Biochemist: The target is a lipocalin-like domain-containing protein from Bacteroidota: MSCNSQKQEDPKLIGKWNGSLKDSETGGSVEKIILEFTKDGKFIQYLGEGKMQNTIESTYEIQDDKIITVENETKEKAEGSYSVKNDTLTITYEGVENKYVKLK

The starting minibinder is: ESEKERFRRLVMKLFIEVKKLLSEFVDDKVLKKAQKIVFKYYQEGKGTYDSLVEKLRDLMKNTDVKPEIAEELERIFERVKATQ

The predicted pose of the binder on its target:
């Protein structure tokens, strides 16, 4: 019997995280973002609110300080480094940071 | 301003303009697909402005958008590119 002993879990990551797309010229919020990491390996991004809310569904794995995602619809792979400090999640893609605050 | 920060600024400008145009003139499904494409470029920071534009052109071609909307979208692509 073989276990997948290379899978990492980070309980601090589980749950929903709030952020926004910001217009760098005005600093104003252009769109609301919610990220969700589930215990069973789903990564769901909610873009916007209400009727026009968009979702992007992926699976994710953790490897050291990296989150590796595969989008369900396109099978596109992405890799970002992450850290959780207090209630702030920082994910960095290609040297650019995105910050999110834990919901509730 | 780093190259990555400039790229994200350009993509954000495109997101705003595409949302304005398409929300009035196309089906919600098409708008949602366009927004997903632009958001991924913004969030993940990979690709180029030209490759993003090509993906949006492909989407428009596949959804039978009115020619005048496609023409206005092309003007947006050029206008946003000029701000880099």
């Amino acid at each position: 019997m073989s276990c997948n002993s290379q899978k990492q879990e980070d309980p601090k990551l589980i749950g929903k995280w709030n952020g926004s797309l910001k217009d760098s010229e005005t600093g104003g919020s252009v769109e609301k973002i919610i990220l969700e990491f589930t215990k069973d390996g789903k990564f769901i991004q909610y873009l916007g609110e209400g009727k026009m809310q968009n979702t992007i569904e992926s699976t994710y794995e953790i490897q050291d300080d990296k989150i590796i995602t595969v989008e369900n619809e396109t099978k596109e792979k992405a890799e970002g480094s992450y850290s959780v400090k207090n209630d702030t999640l920082t994910i960095t893609y290609e040297g650019v940071e995105n910050k999110y605050v834990k919901l509730k | 301003e780093s190259e990555k920060e400039r790229f994200r600024r350009l993509v954000m400008k495109l997101f705003i303009e595409v949302k304005k145009l398409l929300s009035e003139f196309v089906d919600d499904k098409v708008l949602k697909k366009a927004q997903k494409i632009v958001f991924k470029y913004y969030q993940e920071g990979k690709g180029t402005y030209d490759s993003l534009v090509e993906k949006l052109r492909d989407l428009m071609k596949n959804t039978d958008v009115k020619p005048e909307i496609a023409e206005e979208l092309e003007r947006i692509f050029e206008r946003v590119k000029a701000t880099q």

Structural biologist: All structures and mutation effects here are inferred from computed predictions, not measured.

Biochemist: How do proline in place of the binder's Ile16 and alanine in place of Gln35 affect binding?

Structural biologist: Predicted binding is essentially unaltered, so the parent sequence stays. Proline keeps isoleucine's contact with target Val30 but loses Asp23. Position 35 only grazes the target either way.

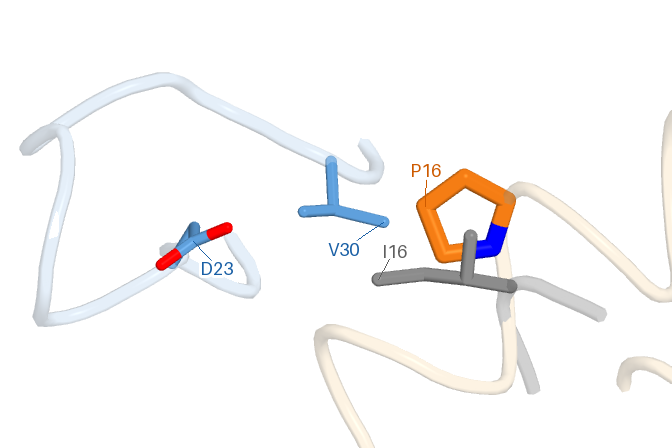
Proline in place of Ile16 near target Asp23 and Val30, with the old side chain gray, the new orange and target residues blue. Dashes in these pictures mark polar contacts in a single prediction; only those that persist from model to model count as bonds in the text.

Biochemist: With glutamate in place of Lys4 and aspartate in place of Glu44, is binding tighter or looser?

Structural biologist: Looser, by prediction. Position 4 loses its salt bridge to target Glu94, which may now repel it, and its packing against Val96. The shorter aspartate hardly reaches target Ala78.

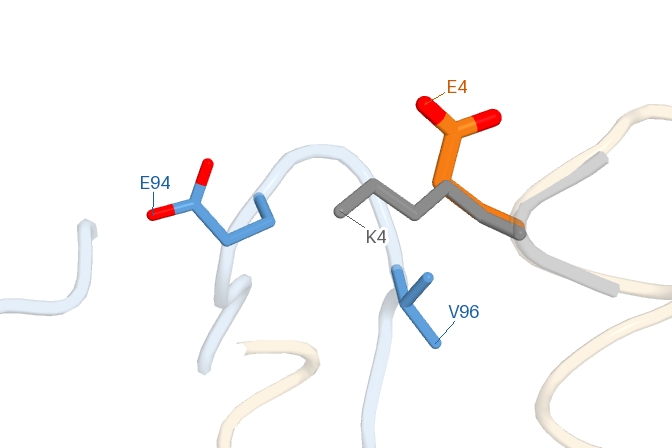
Glutamate in place of Lys4, near target Glu94 and Val96.

Biochemist: How would you classify asparagine in place of Lys36 with tryptophan in place of Glu44?

Structural biologist: Affinity-reducing, as modelled. Position 36 trades a hydrogen bond to target Thr55's backbone for one to Asn54. Tryptophan adds packing against target Tyr93, but either mutation could be responsible.

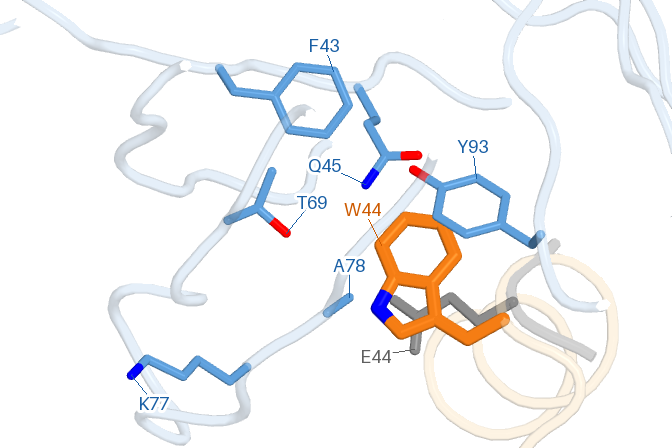
Tryptophan in place of Glu44, near target Ala78 and Tyr93.

Biochemist: Would histidine in place of Asp28 and glycine in place of Phe39 give a firmer hold?

Structural biologist: No, a far weaker predicted hold. Phe39 rests against target Leu21, Ile33, Gln45, Leu47 and Ile56. Glycine vacates that largely hydrophobic patch and may destabilise the second helix. Histidine also loses the salt bridge to target Lys51.

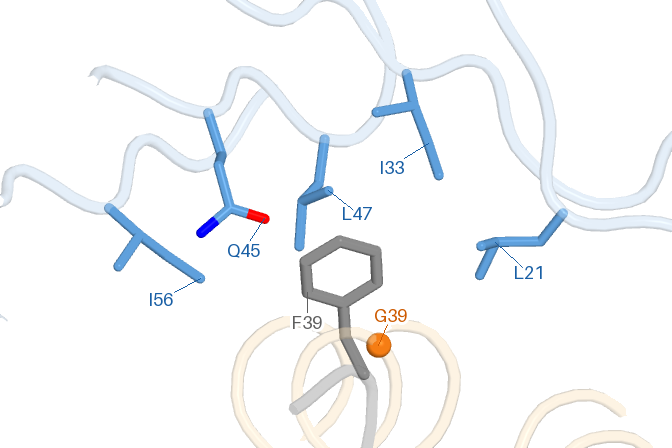
Glycine in place of Phe39, near target Leu21, Ile33, Leu47 and Ile56.

Biochemist: What's the likely effect of phenylalanine in place of Met12 and tryptophan in place of Phe39?

Structural biologist: No real change is expected. Phe12 adds target Lys22 and Asp23 to methionine's contacts. Trp39 loses target Ile56 but covers most of the patch and hydrogen-bonds to Gln45.

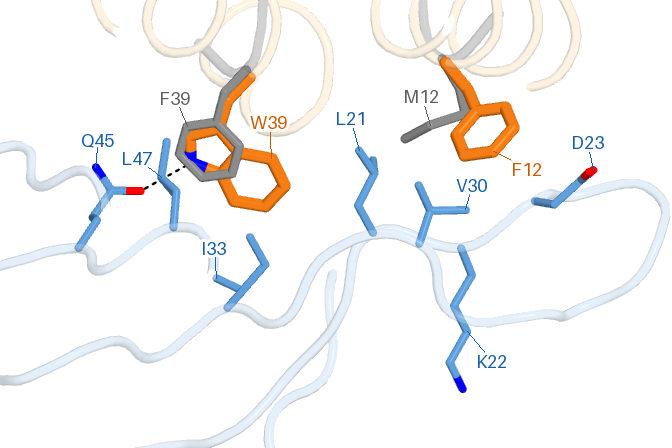
Tryptophan in place of Phe39 and phenylalanine in place of Met12, near target Leu21, Val30 and Gln45.

Biochemist: Characterise valine in place of Phe39 with serine in place of Lys46.

Structural biologist: Neutral for predicted binding. Valine retains only target Leu47, and serine loses a hydrogen bond to target Lys77's backbone. Binder Gln35 may compensate through new hydrogen bonds to target Glu31 and Asn54.

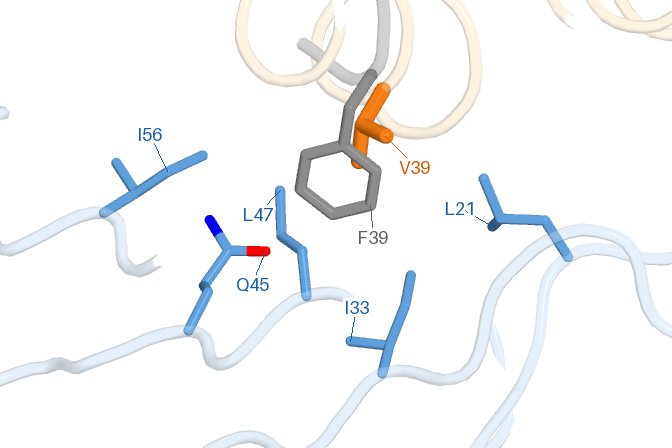
Valine in place of Phe39, near target Leu21, Ile33 and Leu47.

Biochemist: Does leucine in place of Lys13, with glycine in place of Phe39, tighten or loosen binding?

Structural biologist: It loosens modelled binding. The salt bridge from Lys13 to target Glu25 disappears, and glycine again uncovers the hydrophobic patch. Given the valine design, position 39 seems to need a nonpolar side chain, though not necessarily a ring.

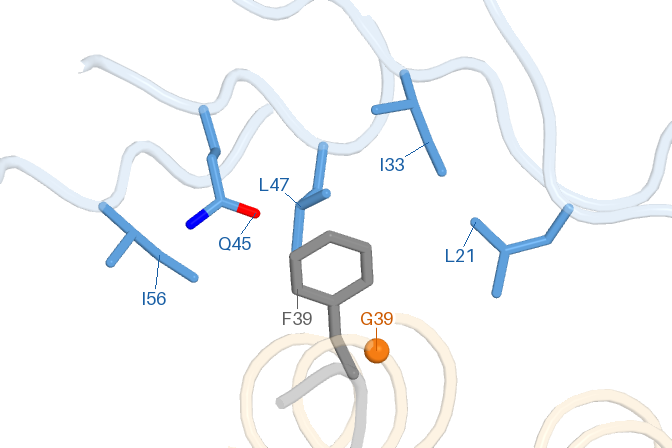
Glycine in place of Phe39, near target Ile33, Leu47 and Ile56.

Biochemist: Where would you class arginine in place of Lys4 with phenylalanine in place of Lys32?

Structural biologist: Neutral in computed affinity. Arg4 still lies against target Glu94 and Val96, without the salt bridge. Phe32 cannot hydrogen-bond to the backbone of target Lys51 and Gln53, but preserves the contacts with Met52 and Asn54.

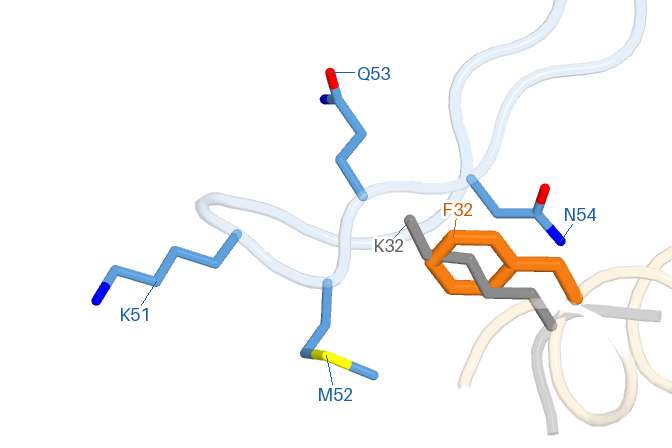
Phenylalanine in place of Lys32, near target Lys51 through Asn54.

Biochemist: Would the binder hold more firmly with glycine in place of Lys40 and glutamate in place of Tyr42?

Structural biologist: No, less firmly, the prediction says. Glycine gives up salt bridges to target Glu71 and Glu76, while glutamate loses tyrosine's packing against target Leu21. Either loss could matter.

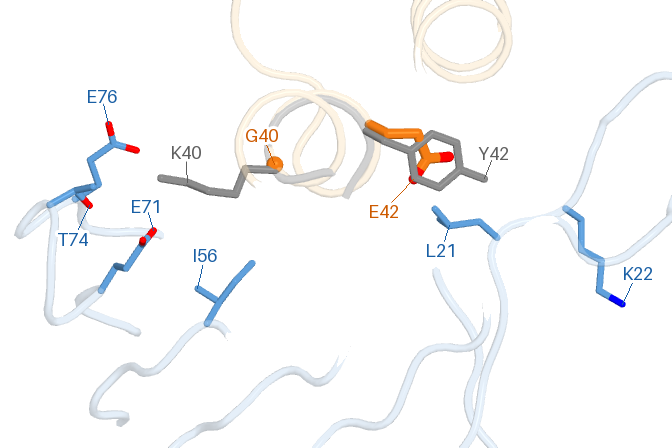
Glycine in place of Lys40 and glutamate in place of Tyr42, near target Leu21, Glu71 and Glu76.

Biochemist: What should I expect from glutamate in place of Leu31 and arginine in place of Lys32?

Structural biologist: Little change in predicted binding. Glu31 largely lets go of target Met52, while arginine reproduces lysine's hydrogen bonds to the backbone of target Lys51 and Gln53.

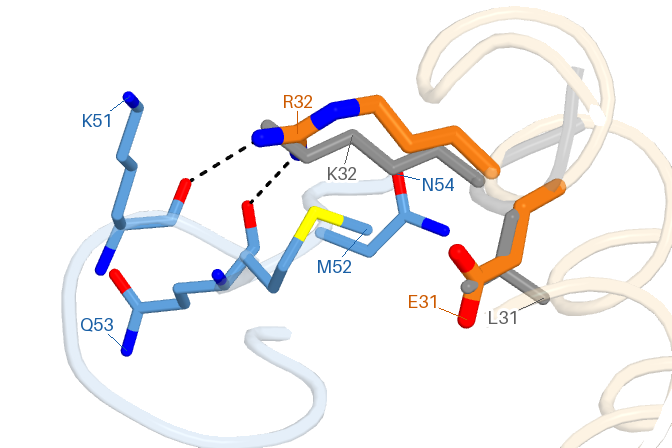
Arginine in place of Lys32 and glutamate in place of Leu31, near target Lys51 through Asn54.

Biochemist: What effect do asparagine in place of Asp64 and serine in place of Thr83 have?

Structural biologist: A neutral one, as modelled. Neither position makes lasting contact with the target, before or after.

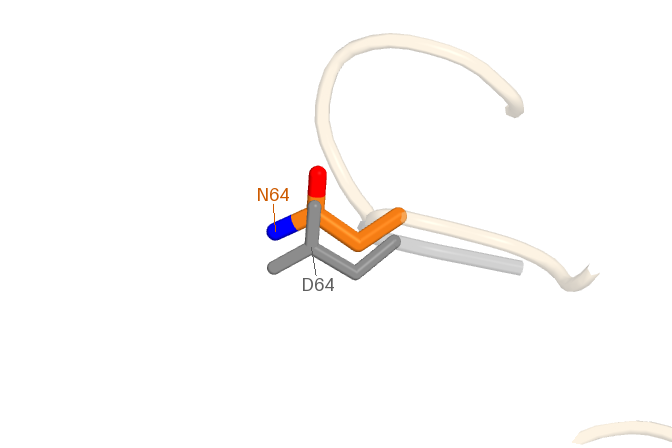
Asparagine in place of Asp64, with no target residue close enough to show.

Biochemist: Is binding tighter or looser with glutamate in place of both Asp28 and Gln43?

Structural biologist: Neither; it is predicted to be similar. Glu28 keeps target Met52 but loses the Lys51 salt bridge. Glu43 still hydrogen-bonds to target Asn98 and Tyr100, though no longer to Gln45.

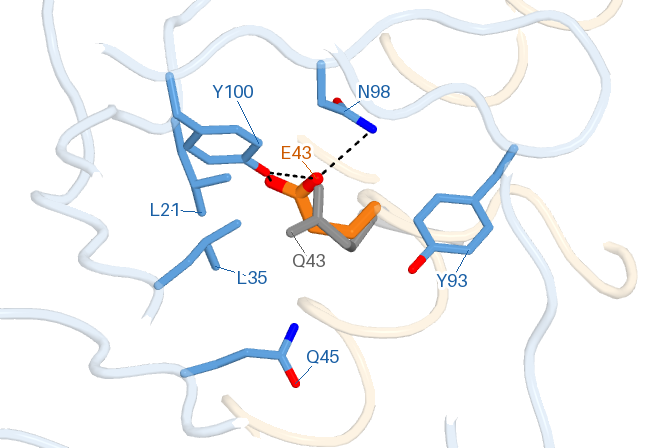
Glutamate in place of Gln43, near target Gln45, Asn98 and Tyr100.

Biochemist: Classify leucine in place of Asp28 with glutamine in place of Glu44.

Structural biologist: Affinity-enhancing, by prediction, so this becomes the parent sequence. Leucine touches target Met52 without the Lys51 salt bridge, and position 44 shifts from target Ala78 to Tyr93. Binder Lys36 gains a salt bridge to target Glu73. Shedding negative charge may suit this glutamate-rich surface, though neither mutation can be credited alone.

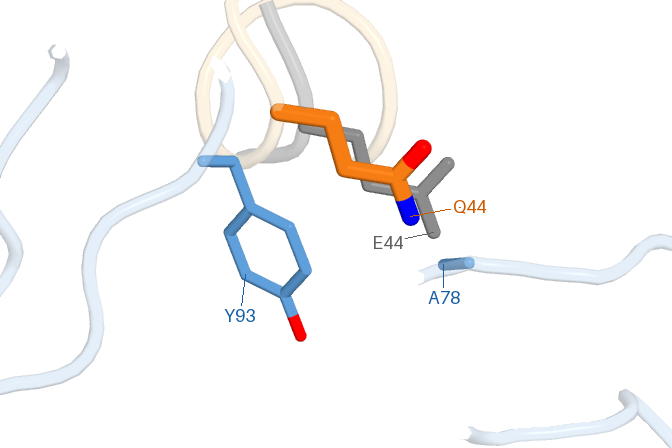
Glutamine in place of Glu44, near target Ala78 and Tyr93.

Biochemist: Would lysine in place of Ser23 and arginine in place of Lys32 strengthen that hold?

Structural biologist: Yes, the computed hold is firmer, and both join the parent sequence. Arginine restores a hydrogen bond to target Lys51's backbone that the previous design lacks, while position 23 still only brushes target Met52. Arginine's earlier pairing is neutral, so the credit remains uncertain.

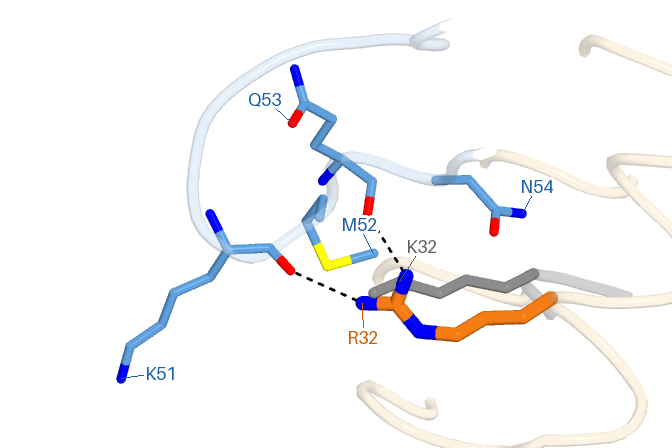
Arginine in place of Lys32, near target Lys51 through Asn54.

Biochemist: What's likely with glutamine in place of Lys23 and phenylalanine in place of Lys36?

Structural biologist: A loss in predicted binding. Phenylalanine forfeits the salt bridge to target Glu73 and packing against Asn54, and sets a nonpolar ring beside target Glu71. Position 23 stays peripheral.

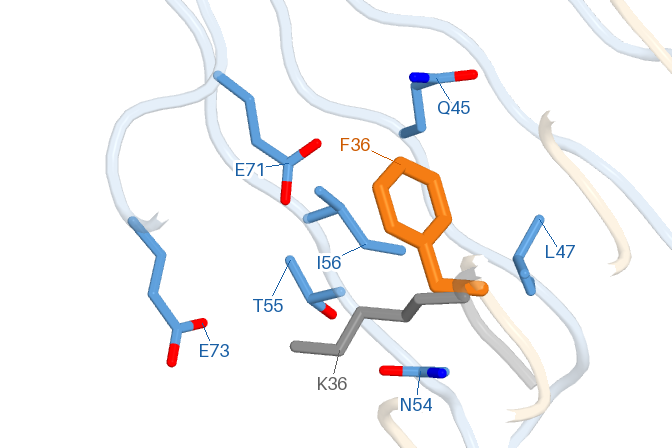
Phenylalanine in place of Lys36, near target Asn54, Ile56, Glu71 and Glu73.

Biochemist: Characterise glutamine in place of Val26 with asparagine in place of Gln44.

Structural biologist: Neutral in the prediction. Asparagine, also an uncharged amide, stays against target Tyr93. Position 26 releases target Met52, but binder Asp27 picks it up.

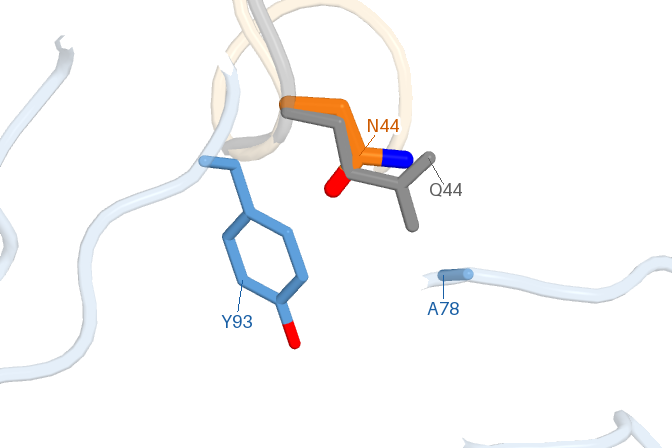
Asparagine in place of Gln44, near target Ala78 and Tyr93.

Biochemist: Do glutamine in place of Arg32 and asparagine in place of Lys46 make binding tighter or looser?

Structural biologist: Looser, as computed. Glutamine shifts a hydrogen bond from target Lys51's backbone to Met52's. Asparagine loses a salt bridge to target Glu94, which Lys46 makes in this parent sequence but not in the starting one. Both mutations remove positive charge, which may contribute.

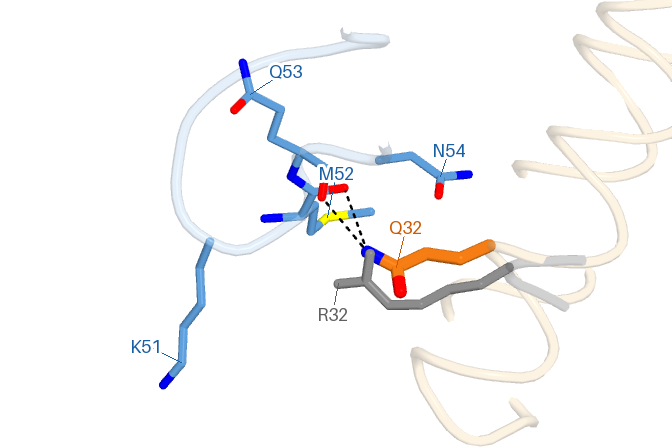
Glutamine in place of Arg32, near target Lys51 through Asn54.

Biochemist: How do you classify proline in place of Val26 with lysine in place of Met60?

Structural biologist: Neutral for expected affinity. Proline preserves the binder loop's contact with target Met52, and position 60 has no stable target partner either way.

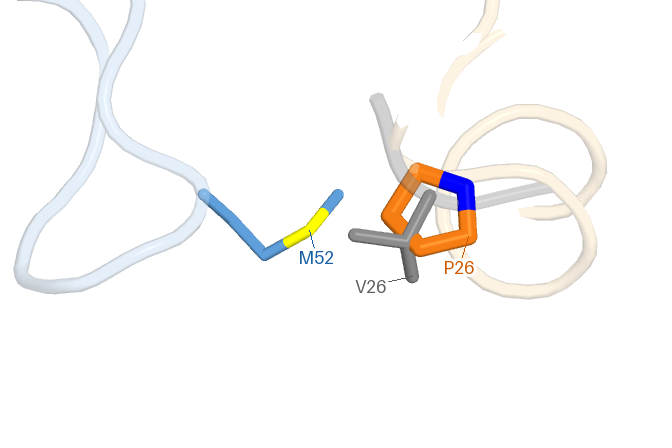
Proline in place of Val26, near target Met52.

Biochemist: Would arginine in place of Ile16 and glycine in place of Leu22 give a firmer grip?

Structural biologist: No, the modelled grip weakens, despite arginine's new salt bridge to target Asp23. Binder positions 22 and 26 both lose their packing against target Met52, and glycine may loosen the first helix.

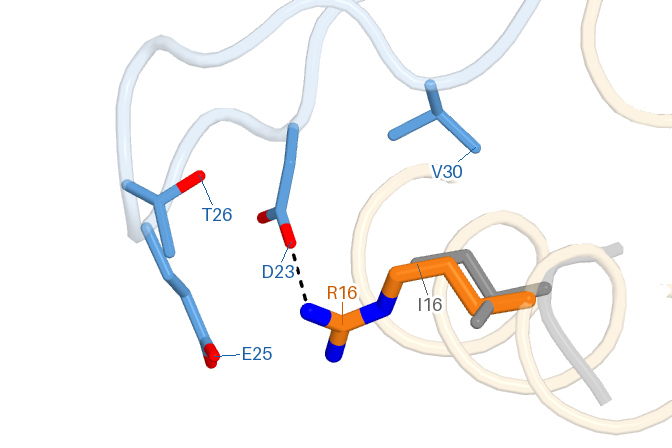
Arginine in place of Ile16, near target Asp23, Glu25 and Val30.

Biochemist: Which design is best overall?

Structural biologist: The one with lysine in place of Ser23, leucine in place of Asp28, arginine in place of Lys32 and glutamine in place of Glu44. It is predicted to bind far better than the start, with a confidently modelled interface: ESEKERFRRLVMKLFIEVKKLLKEFVDLKVLRKAQKIVFKYYQQGKGTYDSLVEKLRDLMKNTDVKPEIAEELERIFERVKATQ

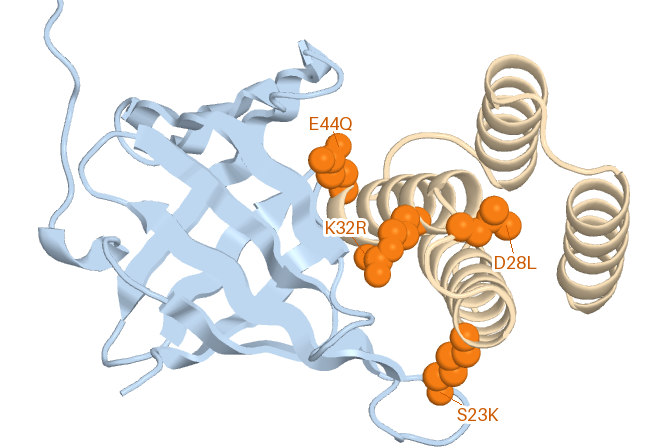
The final complex, with the target pale blue, the binder pale orange and side chains that differ from the start as orange spheres.

Biochemist: What does this target want from a binder?

Structural biologist: The predictions favor a hydrophobic centre bordered by positive charge. Binder position 39 suits a nonpolar side chain, with phenylalanine covering target Leu21, Ile33, Leu47 and Ile56. Binder Met12, Phe15, Ile16 and Tyr42 extend the packing around target Leu21 and Val30, while binder Leu22 and Val26 meet target Met52.

Around that centre, they favor lysines at 36, 40 and 46, facing target Glu73, the Glu71 and Glu76 pair, and Glu94 respectively. Binder Arg32 and Gln43 supply hydrogen bonds, and an uncharged amide at 44 suits target Tyr93.

They disfavor glycine in the contacting helices, replacing binder Lys36, and acidic residues at 4 or 42. Because the mutations come in pairs, each of these preferences remains an inference.